# Mutating a nanobody against a Maricaulis response regulator receiver protein

The target was a response regulator receiver protein from Maricaulis, possibly a single domain of it: MRNRILIVDDDAVNREIFRWSLSGQCEIDELTSGVGAATRIVDVDYDLVVLDVMMPIVGGIEVVEDISRTRADLLPRILVVTAAMSQGLLEQLSPFPLAGVIERPYDPEQISKICEPFLNQH

The binder was a nanobody that began as: ELQLVESGGGLVQAGGSLTVSCAASGRTSSIIAMGWSRQAPGKERELVAVIVGPSIINYADTVKGRFTISRDNAKNTLYLQMNSLKPEDTAMYYCAAIIRTSTYERYWGQGTQVTVSG

Residues are numbered sequentially along each chain, not by an antibody scheme. Every structure and every change in binding described here was computed, and none was measured.

The site combined a helical stretch of the target, bearing Val13, Glu16, Ile17 and Trp20, with the loop from Pro105 to Pro108 and the adjoining Glu109. The target's Trp20 lay among the nanobody's Ala33, Leu47, Val50, Val52, Ala96 and Ile98, drawn from the framework and the binding loops CDR1, CDR2 and CDR3. Each candidate was made from the best design so far, called the working design, and compared with it.

## Serine 55 to glutamate

Ser55, in CDR2, only grazed the target's Glu109. Glutamate was predicted to be tolerated, without a gain, and was not kept. It found no steady partner, and the nanobody's Pro54 lost its contact with Glu109. Like charges may have kept the glutamates apart.

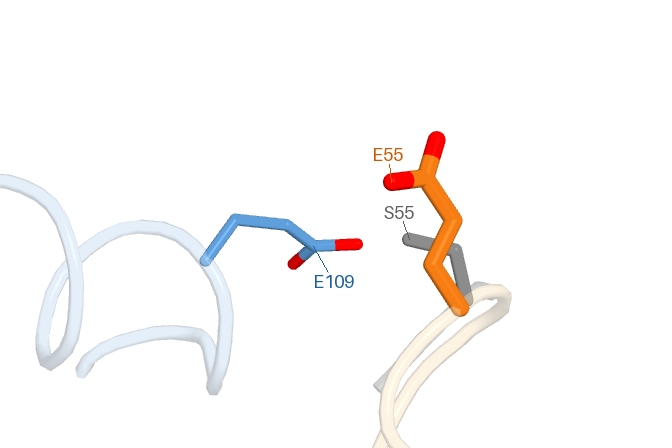
Serine 55 to glutamate beside the target's Glu109, with the old side chain gray, the new one orange and the target blue. The close-ups each come from a single predicted structure, whose polar contacts are dashed; the text goes by what most predictions agree on, which may be fewer bonds.

## Serine 102 to tyrosine

Ser102, in CDR3, lay at the fringe of the target's Pro105. With tyrosine, predicted binding was about the same, and the working design stood. The ring made equally little contact, so its added surface apparently went unused.

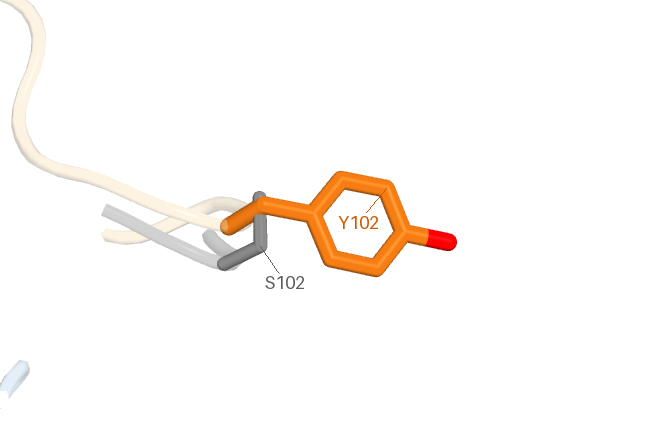
Serine 102 to tyrosine, with no target residue near enough to draw.

## Isoleucine 32 to phenylalanine and arginine 100 to threonine

Ile32, in CDR1, rested against the target's Ile17 and Pro108. Arg100, in CDR3, leaned on the target's Pro105 and hydrogen-bonded to its backbone. Together the mutations were predicted to improve binding, and this candidate became the working design.

Phe32 kept the same partners, while Thr100 stayed against Pro105 without the hydrogen bond. A broad aromatic ring may cover nonpolar isoleucine and proline surfaces more fully, but this comparison could not divide the credit.

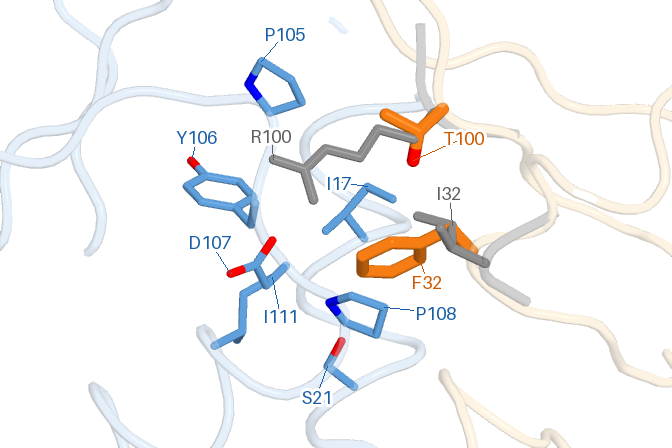
Isoleucine 32 to phenylalanine and arginine 100 to threonine, with the target's Ile17, Pro105, Tyr106 and Pro108.

## Phenylalanine 32 to isoleucine

This candidate retained Thr100 but returned Phe32, which touched the target's Ile17 and Pro108, to isoleucine. Predicted binding was weaker, so Phe32 stayed. Isoleucine reached the same residues, but the nanobody's Ser55 and Ile56 lost their contacts with the target's Glu109. The reversal isolated a benefit of the ring, which may also have helped to seat CDR2.

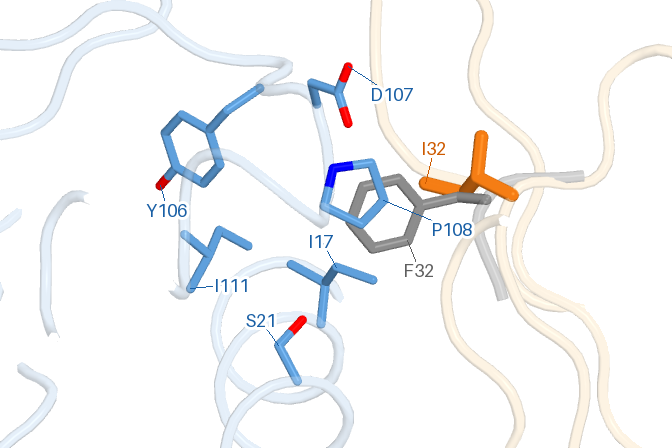
Phenylalanine 32 to isoleucine, near the target's Ile17, Tyr106 and Pro108.

## Isoleucine 56 to glutamine

Ile56, in CDR2, lay against the target's Glu109. Glutamine was predicted to be advantageous and joined Phe32 and Thr100 in the working design.

Gln56 still lay along Glu109 and hydrogen-bonded to it through its own backbone. It also formed hydrogen bonds to the target's Ser112 and the backbone of Ser21, while the nanobody's Val52 lost contact with Trp20. An amide, able to donate and accept hydrogen bonds, probably suited this polar patch better than a hydrocarbon.

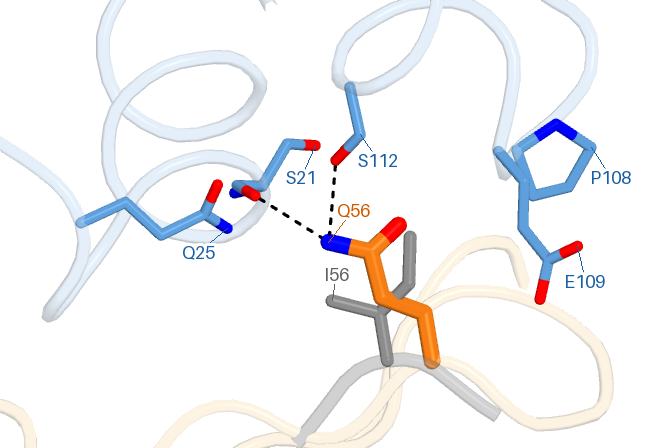
Isoleucine 56 to glutamine, among the target's Ser21, Glu109 and Ser112.

## Phenylalanine 32 to isoleucine, with Gln56 present

Phe32 now touched the target's Tyr106 as well as Ile17 and Pro108. Restoring isoleucine in this setting was predicted to impair binding greatly, and phenylalanine was retained. Ile32 did not reach Tyr106, although elsewhere the nanobody's Val52 met the target's Trp20 and its Tyr104 met the target's Asn14. The ring's wider footprint may explain why the same mutation cost more this time.

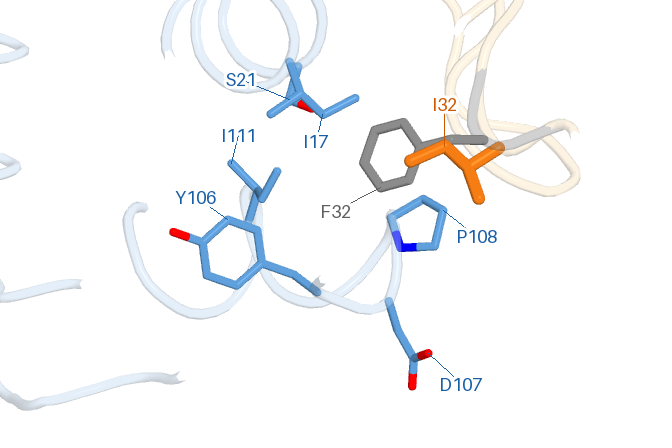
Phenylalanine 32 to isoleucine, with the target's Ile17, Ser21, Tyr106 and Pro108.

## Glycine 53 to serine and tyrosine 59 to methionine

Both CDR2 residues were peripheral, with Gly53 brushing the target's Pro108 and Tyr59 its Ser23 and Gly24. The pair was expected to hurt badly and was discarded. The nanobody could not be placed reliably, so contacts offered no explanation. Glycine may have allowed a needed loop shape, or tyrosine may have supported the fold, but neither was tested alone.

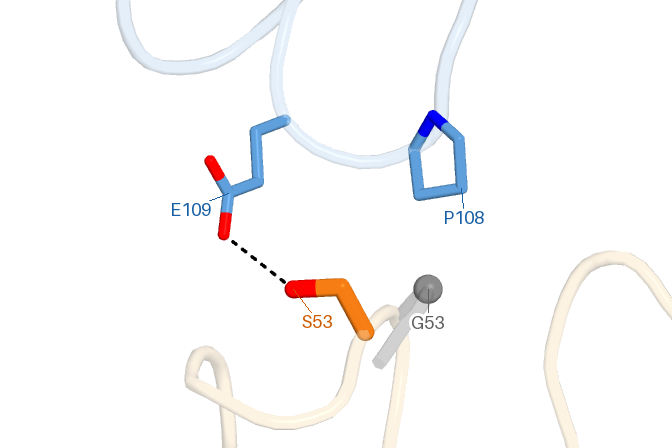
Glycine 53 to serine, near the target's Pro108 and Glu109.

## Asparagine 58 to histidine

Asn58, in CDR2, hydrogen-bonded to the target's Gln25 and to its backbone at Trp20 and Ser21, while resting on Ser23. Histidine was predicted to be severely damaging, so asparagine remained. No dependable arrangement of the complex emerged. Bonds to a backbone demand precise geometry, which the larger ring probably could not reproduce despite being polar.

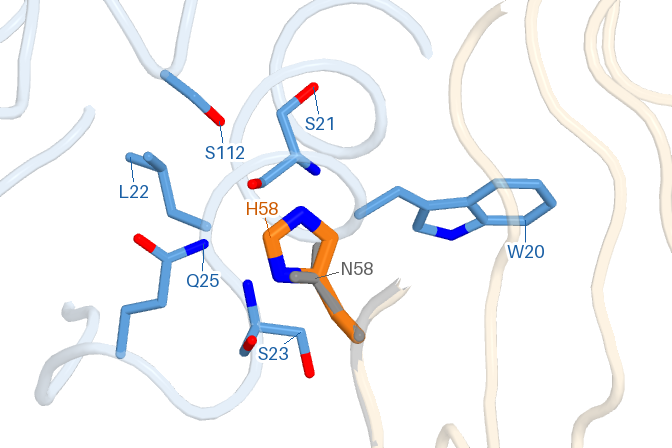
Asparagine 58 to histidine, overlaid on the earlier design's pose, with the target's Trp20, Ser21, Ser23 and Gln25.

## Isoleucine 98 to glutamine

Ile98, in CDR3, lay across the target's Val13, Glu16, Ile17 and Trp20. With glutamine, predicted binding was far weaker, and the candidate was dropped. Its position on the target was uncertain. The same exchange had suited the polar surroundings of position 56, but here it likely pressed an amide against a largely nonpolar helix face.

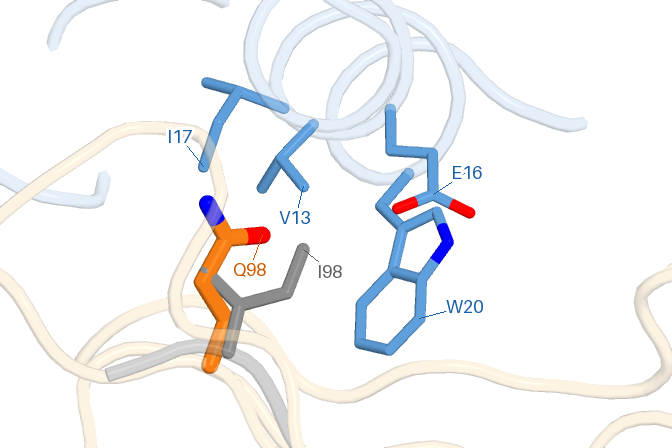
Isoleucine 98 to glutamine, overlaid on the earlier design's pose, with the target's Val13, Glu16, Ile17 and Trp20.

## Valine 52 to glutamate and alanine 96 to isoleucine

Val52, in CDR2, touched the target's Pro108, and Ala96, in CDR3, touched its Trp20. The combination was predicted to impair binding sharply and was not adopted. It gave no trustworthy model of the complex. A buried charge at position 52, crowding at position 96, or both could have been responsible.

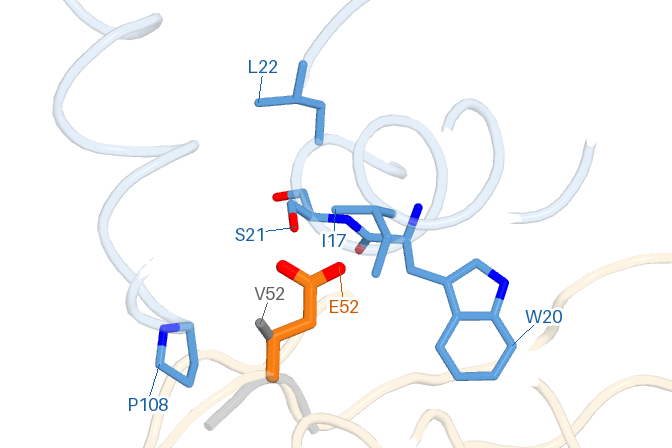
Valine 52 to glutamate, placed in the earlier design's pose, near the target's Ile17, Trp20 and Pro108.

## Alanine 33 to arginine

Ala33, in CDR1, set its methyl group against the target's Trp20. Arginine was expected to hurt greatly, and alanine stayed. No reliable binding position was found. A long, charged side chain probably could not fit in the space beside the tryptophan.

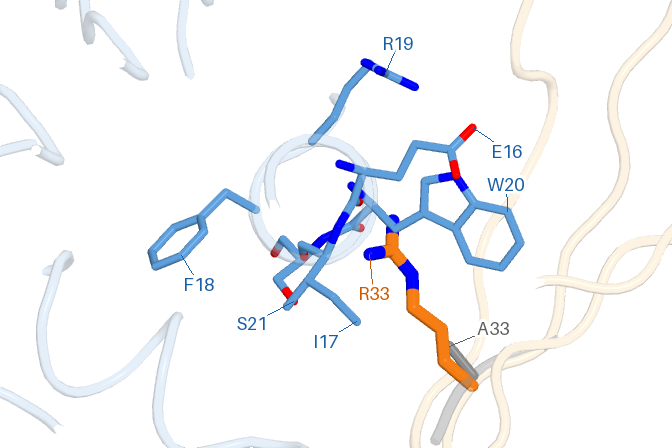
Alanine 33 to arginine, placed in the earlier design's pose, near the target's Glu16, Ile17 and Trp20.

## Alanine 97 to isoleucine

Ala97, in CDR3, had only glancing contact with the target's Trp20. Isoleucine was predicted to be tolerated but brought no advantage, leaving the working design unchanged. It remained marginal to Trp20, and the nanobody's Ile98 lost contact with the target's Glu16. The side chain at position 97 may have pointed mostly away from the interface.

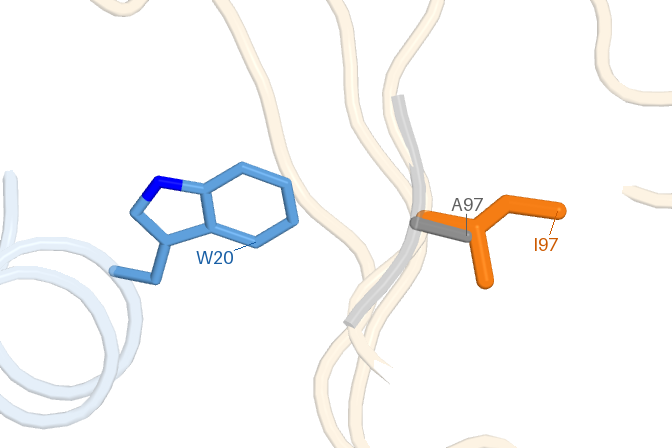
Alanine 97 to isoleucine, with the target's Trp20.

## Glutamine 56 to asparagine

Gln56 linked the target's Ser21, Glu109 and Ser112, and asparagine offered the same amide on a shorter stem. Predicted binding was weaker, so glutamine was kept. Asn56 held only the bond to the Ser21 backbone. Elsewhere, the nanobody's Val52 regained the target's Trp20 and Ile98 lost Glu16. Spanning this patch seemed to require length as well as polarity.

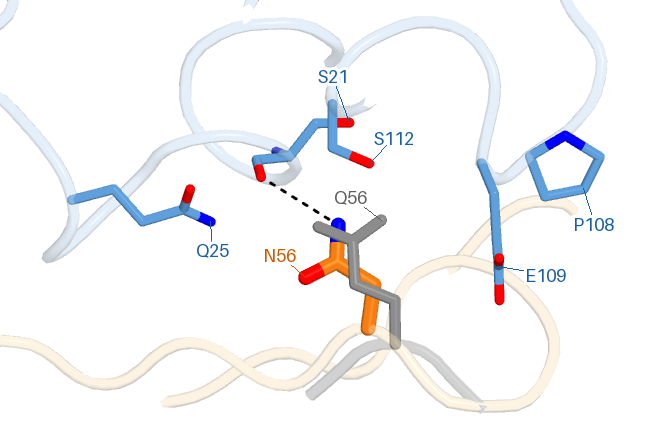
Glutamine 56 to asparagine, among the target's Ser21, Glu109 and Ser112.

## Glutamine 56 to leucine

Leucine put a nonpolar side chain of similar size where Gln56 met the target's Ser21, Glu109 and Ser112. It was predicted to impair binding and was set aside. Leu56 touched Ser21 and Glu109 and kept its backbone bond to the latter, and the nanobody's Val52 again met Trp20. The hydrogen bonds to Ser21 and Ser112 were gone, suggesting that bulk could not replace the amide.

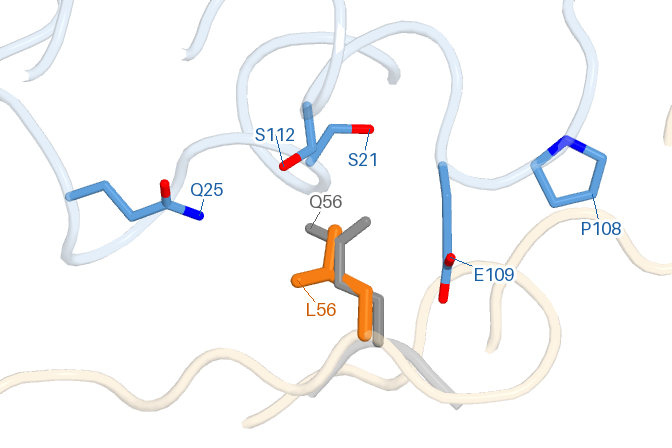
Glutamine 56 to leucine, among the target's Ser21, Glu109 and Ser112.

## Arginine 106 to proline

The nanobody's Arg106, in CDR3, touched the target's Val13 and formed a salt bridge with its Glu16. Proline was predicted to be highly damaging and was rejected. The complex could not be modelled with confidence. Besides removing the charge, proline restricts the backbone and lacks an amide hydrogen, so it may have distorted CDR3.

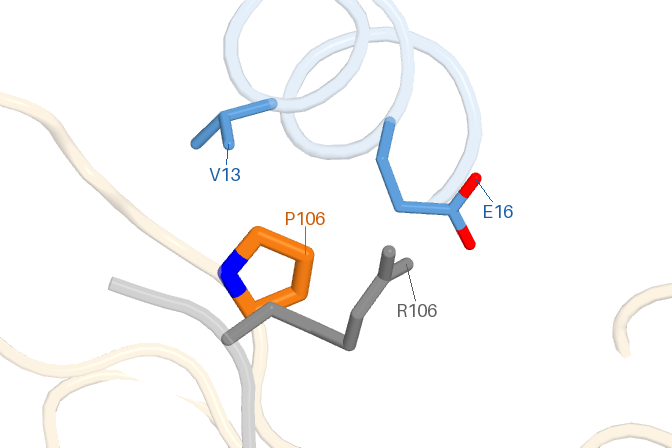
Arginine 106 to proline, beside the target's Val13 and Glu16.

## Tyrosine 104 to isoleucine

The nanobody's Tyr104, in CDR3, reached from the target's Val13 and Ile17 to its Arg104, Pro105 and Tyr106, hydrogen-bonding to the backbone of the last. With isoleucine, predicted binding was much weaker, and tyrosine stayed.

Ile104 still touched Val13, Ile17 and Tyr106, but lost Arg104, Pro105 and the hydrogen bond. The nanobody's Phe32 gained contact with the target's Asp107. Bridging the two sides of the site probably depended on tyrosine's long ring and hydroxyl tip.

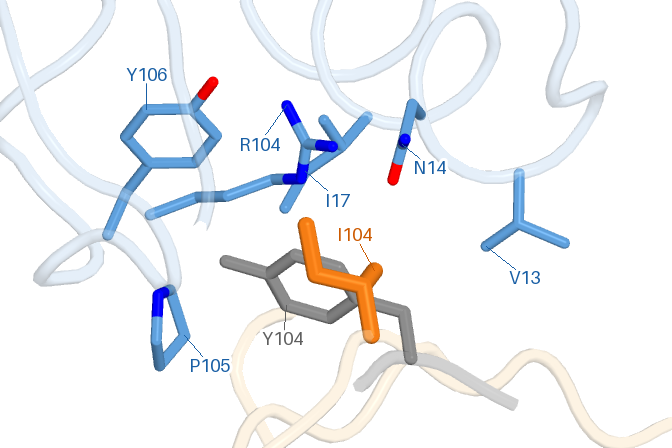
Tyrosine 104 to isoleucine, with the target's Val13, Ile17, Arg104, Pro105 and Tyr106.

## Arginine 106 to leucine

This candidate put leucine in place of the nanobody's Arg106, which lay on the target's Val13 and paired with its Glu16. The mutation was expected to help and entered the working design.

Leu106 gave up the salt bridge, kept Val13 and reached the target's Trp20. Exposed salt bridges often contribute little because water competes for both charges, so the added nonpolar contact may have been worth more. This also suggested that proline's penalty had not come simply from losing the charge.

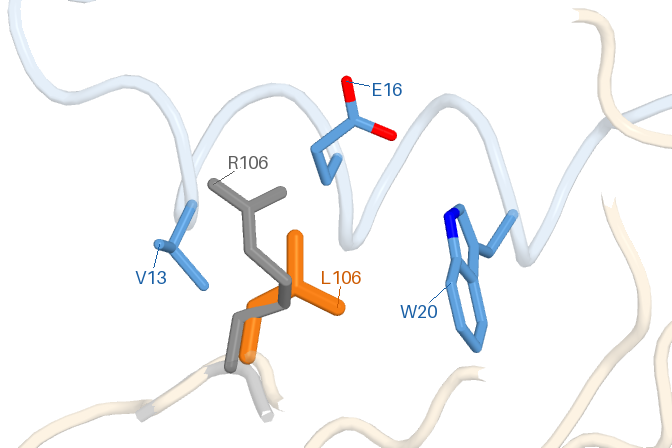
Arginine 106 to leucine, with the target's Val13, Glu16 and Trp20.

## Alanine 96 to leucine

Ala96, at the base of CDR3, sat against the target's Trp20. Leucine was predicted to impair binding severely, so alanine remained. Leu96 also touched Trp20, and the contacts alone did not explain the difference. Overfilling a snug pocket was a plausible cause, consistent with the earlier candidate that included isoleucine here.

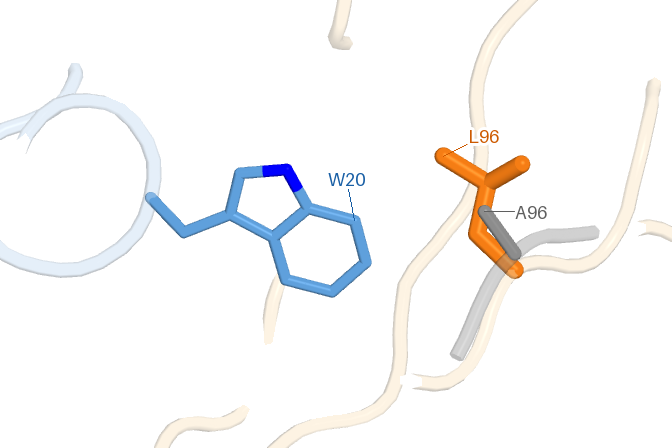
Alanine 96 to leucine, beside the target's Trp20.

## Glycine 35 to alanine and tyrosine 104 to leucine

Gly35, in CDR1, scarcely reached the target's Trp20, while the nanobody's Tyr104 joined the target's Val13 and Ile17 to its stretch from Arg104 to Tyr106. The pair was predicted to be very damaging and was not carried forward.

Ala35 made contact with Trp20, but Leu104 touched only the target's Asn14 and Ile17, with no hydrogen bond. The nanobody's Ser55 also lost its backbone bond to Glu109, and Thr100 left Pro105. Losing tyrosine was a likely cause, given the result with isoleucine, although crowding by Ala35 could not be excluded.

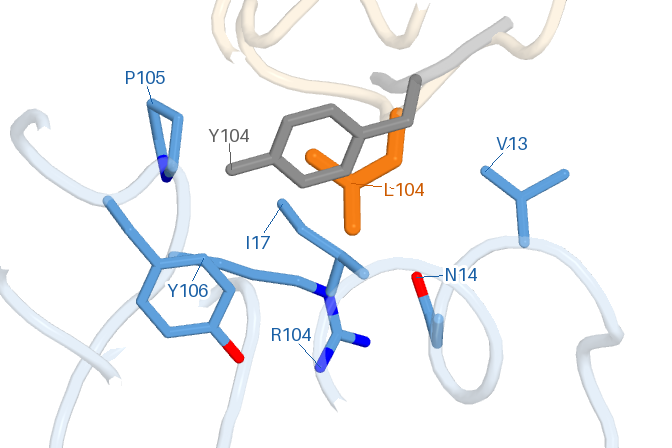
Tyrosine 104 to leucine, with the target's Asn14, Ile17, Pro105 and Tyr106.

## The final design and what the target favored

The best design carried isoleucine 32 to phenylalanine, isoleucine 56 to glutamine, arginine 100 to threonine and arginine 106 to leucine. Its predicted binding was far stronger than that of the starting nanobody, and its interface was modelled with confidence.

Its sequence was: ELQLVESGGGLVQAGGSLTVSCAASGRTSSIFAMGWSRQAPGKERELVAVIVGPSQINYADTVKGRFTISRDNAKNTLYLQMNSLKPEDTAMYYCAAIITTSTYELYWGQGTQVTVSG

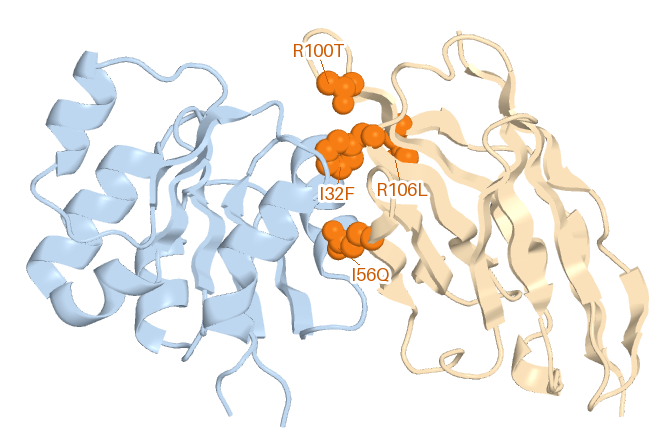
The final complex, with the target pale blue, the nanobody pale orange and the side chains that differ from the start as orange spheres.

The predictions favored a close, nonpolar fit around the target's Trp20 and its helix. On the nanobody, this meant small side chains at Ala33 and Ala96 and hydrophobic ones at Ile98 and Leu106, with the untested Leu47 and Val50 completing the pocket. Between the target's Ile17 and its Pro105 to Pro108 loop, they favored the nanobody's aromatic Phe32 and Tyr104. Thr100 also touched this loop, but its separate value was never established.

At the polar edge, the predictions favored amides of suitable length: the nanobody's Gln56 between the target's Ser21 and Glu109, and its Asn58 against the target's Gln25 and the backbone of Trp20 and Ser21. The bond from Gln56 to Ser112 was absent from the final model and may have been dispensable.

The mutations tried at nanobody positions 55, 97 and 102 made little predicted difference. The predictions argued against adding bulk at 33 or 96, making 98 polar, replacing the rings at 32 or 104 with aliphatic side chains, altering the amides at 56 or 58, and placing proline at 106.